Editing a minibinder against a lichenan-specific PTS IIa component

The target is the lichenan-specific IIa component of the phosphotransferase system (PTS) from Mycoplasmopsis.

Target sequence: MDYQESFKEKQFITKGHTNISYLLNGIFVQEKVYTGFNHKIDYKILANFDFVPKLLSDNKEKIEWEFIKGTEPELTDENIVKIAKILHTIHNSKLNFPPSNHAARVKHYRKVLKEKNVNIKALNDFYRNINKTLSNMNKNVPCHNDLWTFNLVLQDQTEKMFICDWEYATMGDSNFELAYFIESANLSKEQEKLFLNSYGEYDELFLLRHKMLVNYLVILWAYAQETVPFSTKVYEERLYKYDKELSQLRGF

Starting binder: MADDEVNDEFINELLDELDDVLNDPDSDISAEERMEIEILREALEEAKENGESARSLARTIRSRFRYIRGGPIGRVIKRLDPFGFQDQ

In silico complex, binder last:
Amino acid sequence: MDYQESFKEKQFITKGHTNISYLLNGIFVQEKVYTGFNHKIDYKILANFDFVPKLLSDNKEKIEWEFIKGTEPELTDENIVKIAKILHTIHNSKLNFPPSNHAARVKHYRKVLKEKNVNIKALNDFYRNINKTLSNMNKNVPCHNDLWTFNLVLQDQTEKMFICDWEYATMGDSNFELAYFIESANLSKEQEKLFLNSYGEYDELFLLRHKMLVNYLVILWAYAQETVPFSTKVYEERLYKYDKELSQLRGF
Amino acid sequence: MADDEVNDEFINELLDELDDVLNDPDSDISAEERMEIEILREALEEAKENGESARSLARTIRSRFRYIRGGPIGRVIKRLDPFGFQDQ
Repeated sequence: MDYQESFKEKQFITKGHTNISYLLNGIFVQEKVYTGFNHKIDYKILANFDFVPKLLSDNKEKIEWEFIKGTEPELTDENIVKIAKILHTIHNSKLNFPPSNHAARVKHYRKVLKEKNVNIKALNDFYRNINKTLSNMNKNVPCHNDLWTFNLVLQDQTEKMFICDWEYATMGDSNFELAYFIESANLSKEQEKLFLNSYGEYDELFLLRHKMLVNYLVILWAYAQETVPFSTKVYEERLYKYDKELSQLRGF
Repeated sequence: MADDEVNDEFINELLDELDDVLNDPDSDISAEERMEIEILREALEEAKENGESARSLARTIRSRFRYIRGGPIGRVIKRLDPFGFQDQ
């Protein structure tokens, strides 16, 4: 509590512009840091969605958006339904996003691990499975590609939900986007059923394969960093769990 | 479960990166940004002491710094969450 009050009192004293100074003027600023995989989308196309903040400016160094004051949504049943419906709208919008880059991203991380002589059993065990998923991955719908609750804003007063941080948006596979949200939000089985029922039609087999791809990417990314940031044990265990589920599903 | 416990050596790497920014005479950070970085440093040191999960720590930090994207703080937030893998 004391920090918040002190923070407010100090927001106006600095020379130059800060994120807080822009927020007080109704502007949300994002600095562009180019990774080779981001900022491919023409941000003006997003004006087709009423759940995207108004674009104010876009240049090589930064993007400025209308500031939406709000909170990261809690995973209530109501919010899960809202998110599912927004995803359905995005995937059925017929907008033309930049080409998919998921396979290139996996190839990049695998190259980094090879150069570091990193050898992880789970990554080896599922190497071919992931290659099959990537080769069969659809590229037919516009996808956000970074849709986890951190990039969602539930607007104060209105409870209207907004989606931010579109820098990784490409054409892609709706199953990847569904899997990414499920895994990153750590949805319970009951929450997942609500989410998928609210979303509509999906391919159960492809969704499961994409859940495996998501957890595979977590492990790749962790070991691609200079220092491994966290234990990857839970994500490795999920790969073996989902592989068992995949075998059971195919056996029917 | 918090089976994704944060690696203390990684936290130390993040602290060193923040210290490099704070101590760089050529860094053009505002006094406000400096204060925010120091608060983030304290949160990271507490997490190391407490052995927090990566997911729990990332959620705590992004809630506190919710409106900051980019810069040293934004980079730390993205690197702490296992599902931040888009930003490498």

Every structure here is a prediction, and every binding outcome is inferred from those structures rather than measured.

Q: What do R66H, R79S and D81Y do to the starting binder? Its Arg66 lies against target Thr71 and Glu72 and hydrogen-bonds to the Leu152 backbone. Arg79 bonds to target Gln225, and Asp81 rests on target Trp148.

A: The predicted effect is strongly negative, so the starting binder remains the working design. Tyr81 keeps the Trp148 contact, but His66 and Ser79 only graze the target, and the binder shifts. Shorter side chains may fail to reach the arginines' partners, though no edit can be blamed alone.

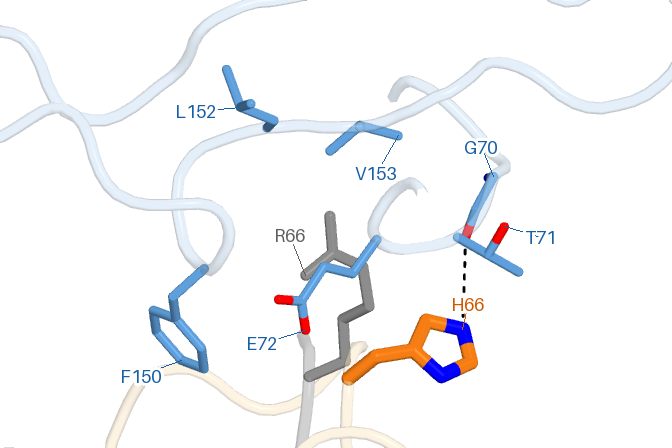
R66H near target Thr71, Glu72 and Leu152, with the old side chain gray, the new one orange and target residues blue. These views use one predicted model apiece and draw its polar contacts as dashes; the text follows the consensus of the predictions, so the two can differ.

Q: What about M35Y? Binder Met35, in the second helix, has no lasting contact with the target.

A: Predicted binding is essentially unchanged, and the edit is not kept. Tyrosine finds no steady partner either, which probably explains the indifference.

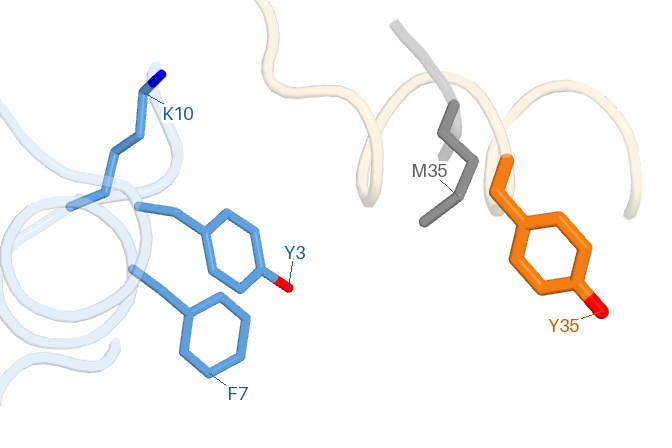
M35Y with target Tyr3, Phe7 and Lys10.

Q: How does R62E fare? Arg62, in the binder's third helix, forms a salt bridge with target Glu72 and leans on Phe150.

A: This variant is expected to be a much weaker binder and is dropped. It cannot be placed reliably on the target. Reversing the charge likely turns attraction to Glu72 into repulsion.

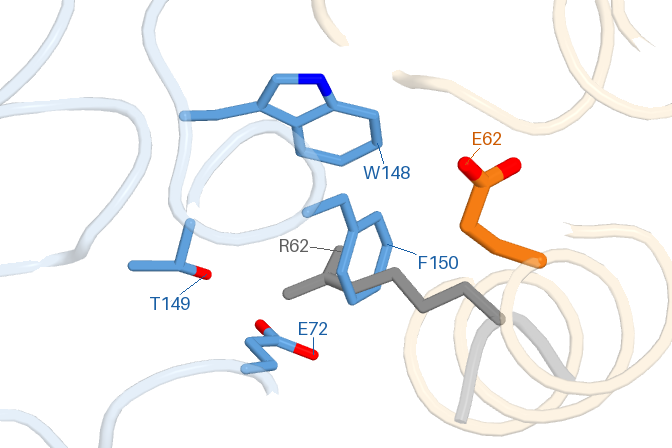
R62E near target Glu72, Trp148 and Phe150.

Q: The next step combines E32A, R66F and F83L. Binder Glu32 touches target Thr18, and Arg66 lies along target Thr71 and Glu72. Binder Phe83 sits among target Tyr180, Glu183, Ser184, Val214, Val218 and Tyr235. What follows?

A: The edits are predicted to weaken binding greatly and are discarded. No dependable binding position emerges. Leucine may underfill the largely hydrophobic pocket around the Phe83 ring, but that edit is not tested alone.

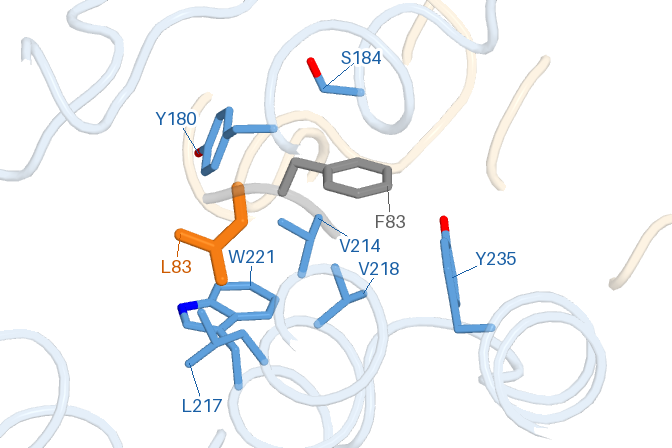
F83L among target Tyr180, Val214, Val218 and Tyr235.

Q: What is the effect of P82Q? Pro82, in the binder's C-terminal loop, nestles against target Phe230 and Tyr235.

A: It is expected to hurt badly, so proline stays. The modelled complex becomes uncertain. Proline offers a nonpolar ring and restrains the backbone beside Phe83, and a flexible, polar glutamine probably serves neither purpose.

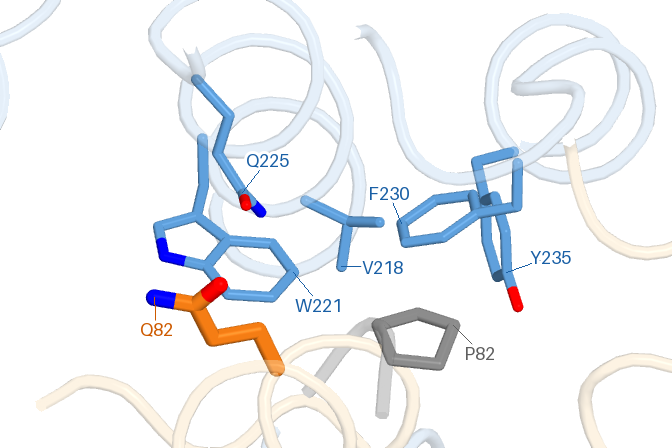
P82Q, laid onto the earlier design's pose, near target Phe230 and Tyr235.

Q: And A54Y? Ala54, in the binder's third helix, touches target Phe230.

A: The predicted effect is negative, and alanine is retained. Tyr54 still meets Phe230, but binder Asp4 loses target Tyr235, and Glu5 loses its backbone bond to target Ser231. The larger ring may crowd the binder's N-terminal segment.

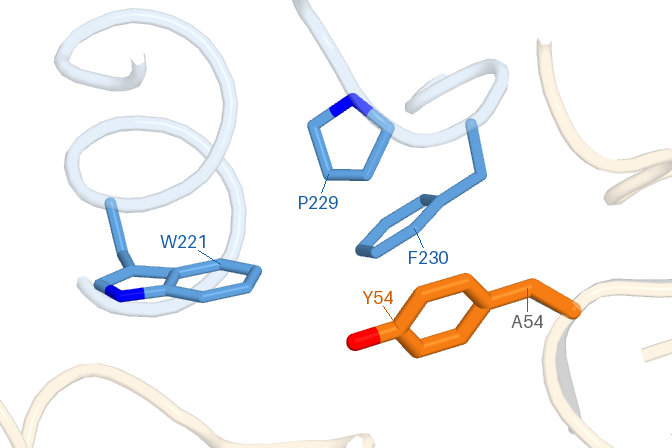
A54Y near target Trp221, Pro229 and Phe230.

Q: What comes of D3S, D81N and D87H, all at acidic loop residues of the binder? Asp3 contacts target Ser231 and Val234, and Asp81 rests on Trp148. Asp87 hydrogen-bonds to target Tyr168 and lies near the like-charged Glu167.

A: The result is expected to be a stronger binder and becomes the working design, with all three edits. Ser3 keeps the backbone bond to Ser231, and Asn81 stays on Trp148. His87 lies against Tyr168 and hydrogen-bonds to target Asp146. Shedding negative charge near this acidic patch plausibly contributes, though the credit cannot be divided.

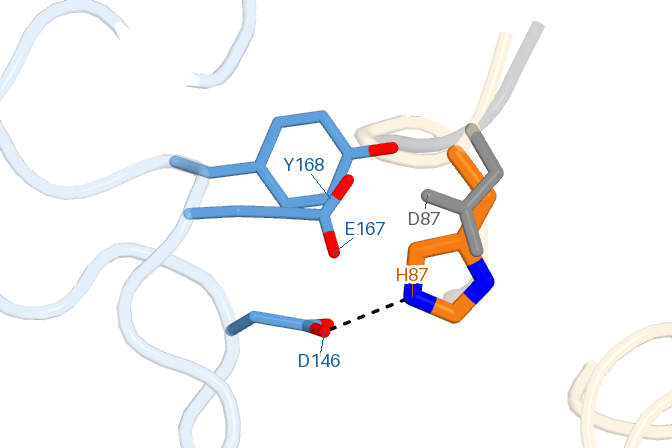
D87H beside target Asp146, Glu167 and Tyr168.

Q: How does R79F compare? In the working design, Arg79 of the fourth helix only brushes target Trp221 and Gln225.

A: It is predicted to weaken binding sharply and is left out. Phe79 settles against target Trp221, Gln225 and Pro229, but the binder shifts, separating Ser3 from target Ser231 and Ala54 from target Phe230. Accommodating the ring seems to cost more than its contacts return.

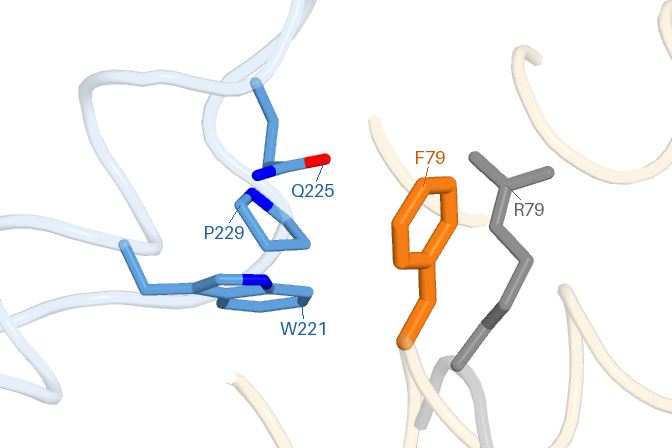
R79F near target Trp221, Gln225 and Pro229.

Q: What do E5Q, F85Y and Q88N do? Binder Glu5 skims target residues Pro229 to Ser231. Phe85 fills a pocket of target Phe176, Tyr180, Val214, Leu217, Val218 and Trp221, while Gln88 touches target Tyr109 and Trp221.

A: Together they are expected to hurt, and none is kept. The binder moves, Gln5 and Asn88 make little contact, and Tyr85 retains only Tyr180 from the pocket. Its hydroxyl may suit these hydrophobic surroundings poorly, although the other edits could contribute.

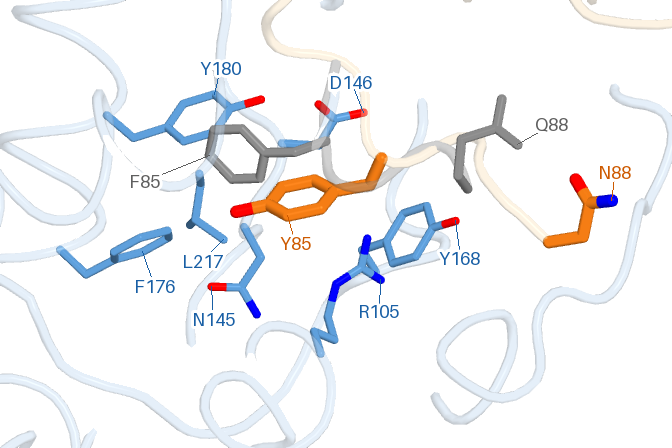
F85Y and Q88N with target Arg105, Phe176, Tyr180 and Leu217.

Q: What happens with Q86R? Binder Gln86 fits against target Arg105, Asn145 and Tyr168, hydrogen-bonding to each through side chain or backbone.

A: The predicted effect is large and negative, so glutamine stays. Arg86 forms salt bridges with target Asp146 and Asp165, but the pose changes and binder Phe85 loses target Val214, Val218 and Trp221. Reaching the acids apparently drags the neighboring ring out of place.

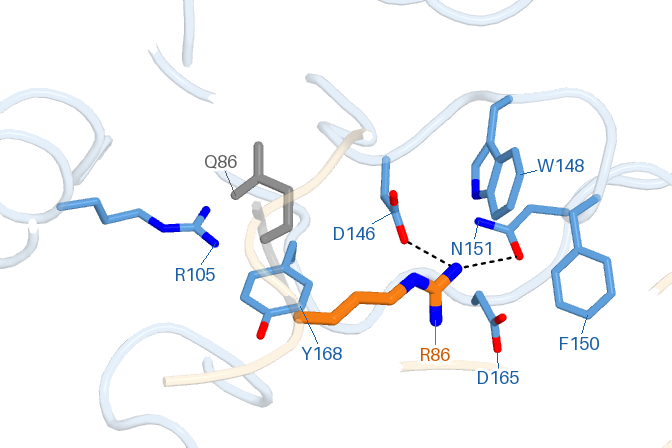
Q86R near target Arg105, Asp146, Asp165 and Tyr168.

Q: How do E5I, R79K and F85Y perform together? Binder Glu5 lightly touches the target near Pro229, Arg79 brushes target Trp221 and Gln225, and Phe85 occupies its hydrophobic pocket.

A: This variant is expected to be a weaker binder and is set aside. Ile5 and Lys79 remain marginal. Tyr85 hydrogen-bonds to target His102 but gives up Val214 and Val218. Both tyrosine variants lose those valines, suggesting a poorer fit, though neither isolates the edit.

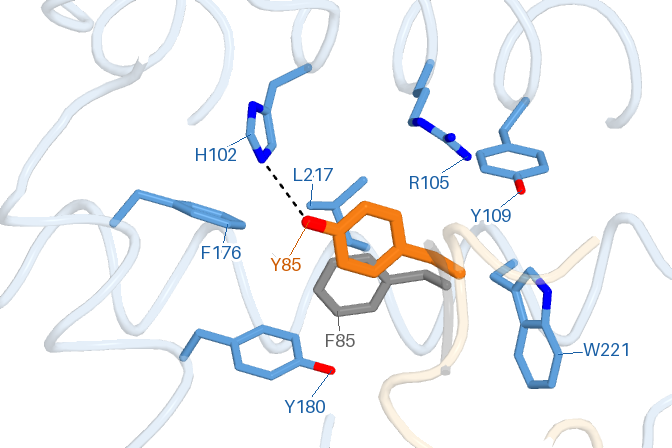
F85Y with target His102, Phe176, Tyr180 and Trp221.

Q: Does V6I make a difference? Val6, in the binder's N-terminal loop, grazes target Pro229 and Phe230.

A: The predicted effect is about neutral, and valine stays. Isoleucine makes the same glancing contacts, so its extra carbon probably buries little surface.

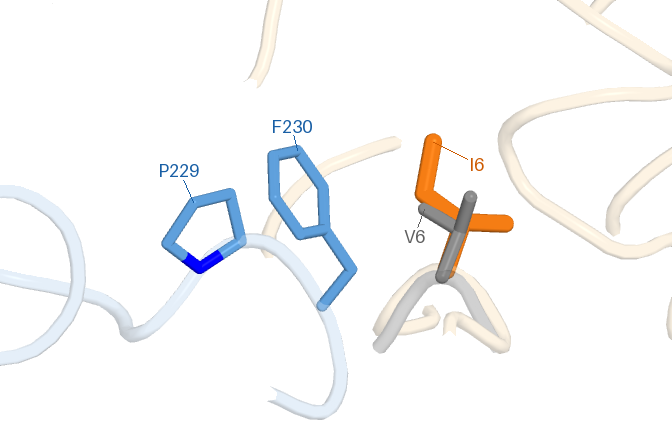
V6I beside target Pro229 and Phe230.

Q: What about I68T? Ile68, in the loop after the binder's third helix, rests against target Phe7.

A: The edit is predicted to strengthen binding and joins the working design. Thr68 only brushes target Asn19, so its own contacts do not explain the gain. Its neighbor Arg69 adds a backbone bond to target Glu31 and lies against Asp165, while binder Gln88 gains a backbone bond to target Arg105. The smaller residue may let the loop settle better.

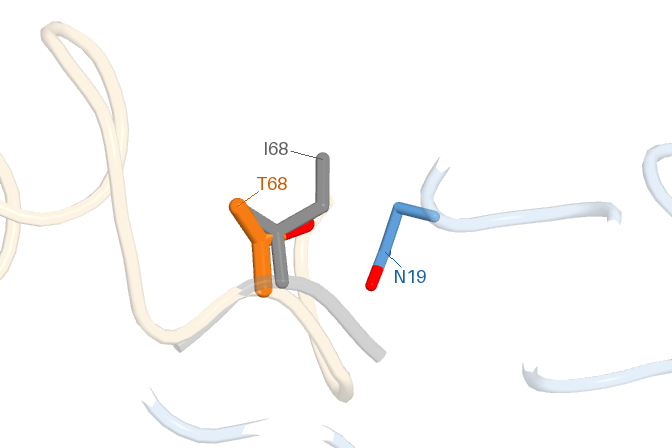
I68T near target Asn19, with the old binder laid onto the new pose.

Q: What follows from D4N, R66K and R69Q? Binder Asp4 hydrogen-bonds to target Tyr235, and Arg66 to the backbone of target Phe150 and Leu152. Arg69 lies against target Phe28, Gln30 and Phe150 and forms a salt bridge with Asp165.

A: They are expected to hurt greatly and are not adopted. The binder's placement becomes unreliable. Glutamine cannot form the salt bridge, and lysine offers fewer hydrogen-bond donors than arginine, but the individual costs are unknown.

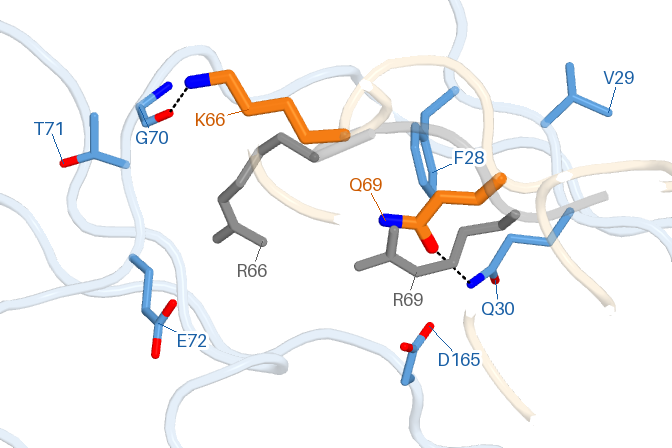
R69Q and R66K with target Phe28, Gln30, Glu72 and Asp165.

Q: How do R62S, R66F and H87E fare? Binder Arg62 pairs with target Glu72 and contacts Trp148, Thr149 and Phe150. Arg66 touches Glu72 and bonds to the target backbone, and His87 meets target Asp146 and Tyr168.

A: Little change in binding is predicted, and the working design stands. In a shifted pose, Ser62 hydrogen-bonds to Glu72, and Phe66 spreads over target Gly70, Thr71, Glu72 and Val153. Glu87 bonds to Tyr168 but sits near the acidic Asp146 and Glu167. Gains may offset losses. In this combination neither arginine is indispensable, which suggests that R62E suffers from more than a missing salt bridge.

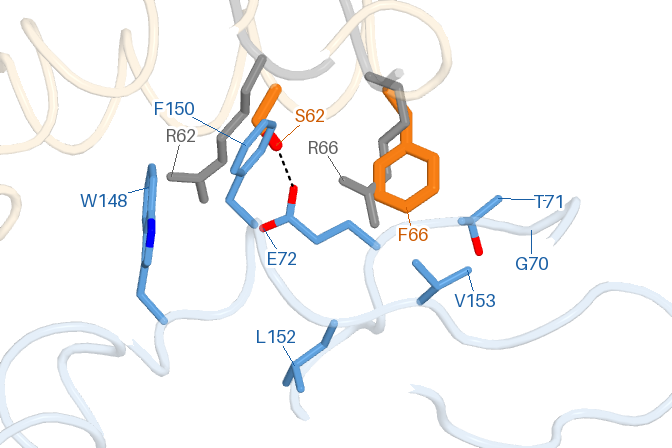
R66F and R62S with target Thr71, Glu72, Phe150 and Val153.

Q: What do E32H, Y67Q and F85W bring? Binder Glu32 hydrogen-bonds to target Thr18 and the Ile20 backbone. Tyr67 lies against target Leu23, Phe28 and Phe67 and bonds to the Gly70 backbone, while Phe85 sits in its pocket.

A: A much weaker binder is expected, so the edits are dropped. The pose shifts, His32 has no steady partner, and Gln67 leaves the hydrophobic patch. Trp85 keeps most of the pocket contacts, so the damage may arise mainly at the other two sites.

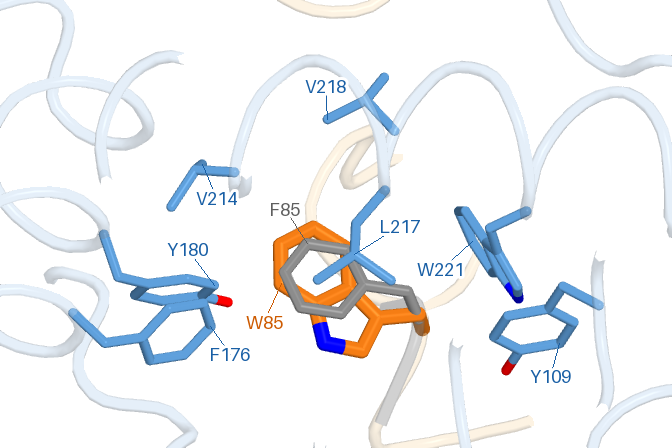
F85W among target Tyr109, Tyr180, Val214 and Trp221.

Q: What is the effect of R66K, N81E and F85L? Binder Arg66 bonds to the backbone of target Phe150 and Leu152, Asn81 rests on target Trp148, and Phe85 reaches in among target Tyr180, Val214 and Trp221.

A: The set is predicted to weaken binding severely and is not kept. No trustworthy complex is modelled. Leucine may leave the pocket underfilled, lysine may bond less well to the backbone, and glutamate restores a negative charge, but these effects cannot be separated.

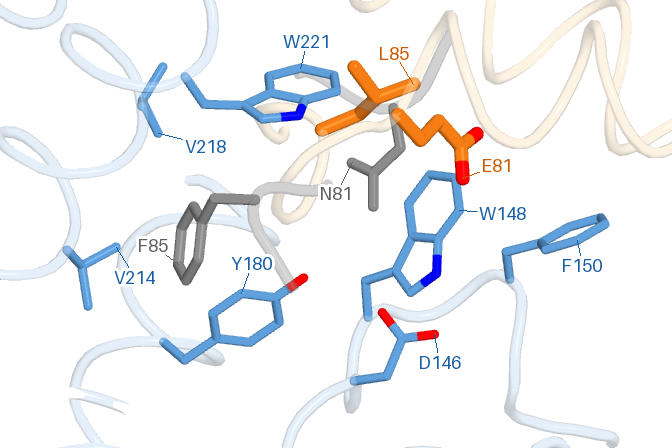
F85L and N81E, laid onto the earlier design's pose, near target Trp148, Tyr180 and Trp221.

The best design overall carries D3S, I68T, D81N and D87H. It is expected to be a much stronger binder than the start, and its interface is predicted with confidence.

Final binder: MASDEVNDEFINELLDELDDVLNDPDSDISAEERMEIEILREALEEAKENGESARSLARTIRSRFRYTRGGPIGRVIKRLNPFGFQHQ

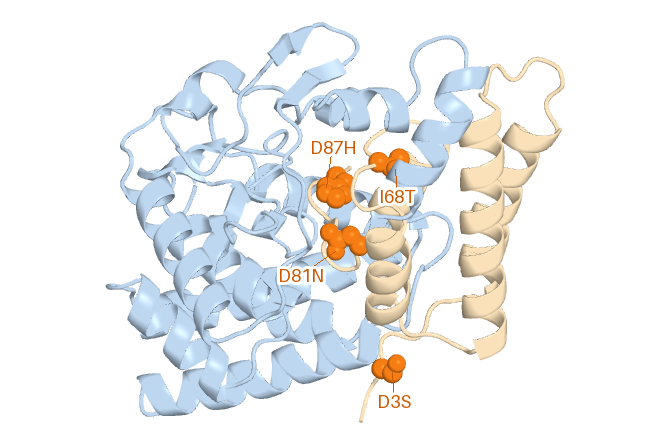
The final complex, with the target pale blue, the binder pale orange and side chains that differ from the start as orange spheres.

The predictions favor a binder whose C-terminal loop fits closely into the target's hydrophobic pockets. That means proline at binder position 82 against target Phe230, phenylalanines at 83 and 85 around target Tyr180, Val214 and Val218, and glutamine at 86 beside target Asn145 and Tyr168. The support is firmest for positions 82 and 86, which are tested alone. Ser3, Asn81 and His87 are favored as a group over aspartates.

Elsewhere, the models favor keeping binder Tyr67 on the patch around target Phe28, Arg69 paired with target Asp165, and threonine between them. Arginines suit positions 62 and 66 near target Glu72, although serine and phenylalanine are tolerated there in one combination. Positions 6 and 35 appear indifferent to the edits tried. The predictions argue against an acid at 62, aromatic bulk at 54 or 79, and new contacts that pull Phe85 from its pocket.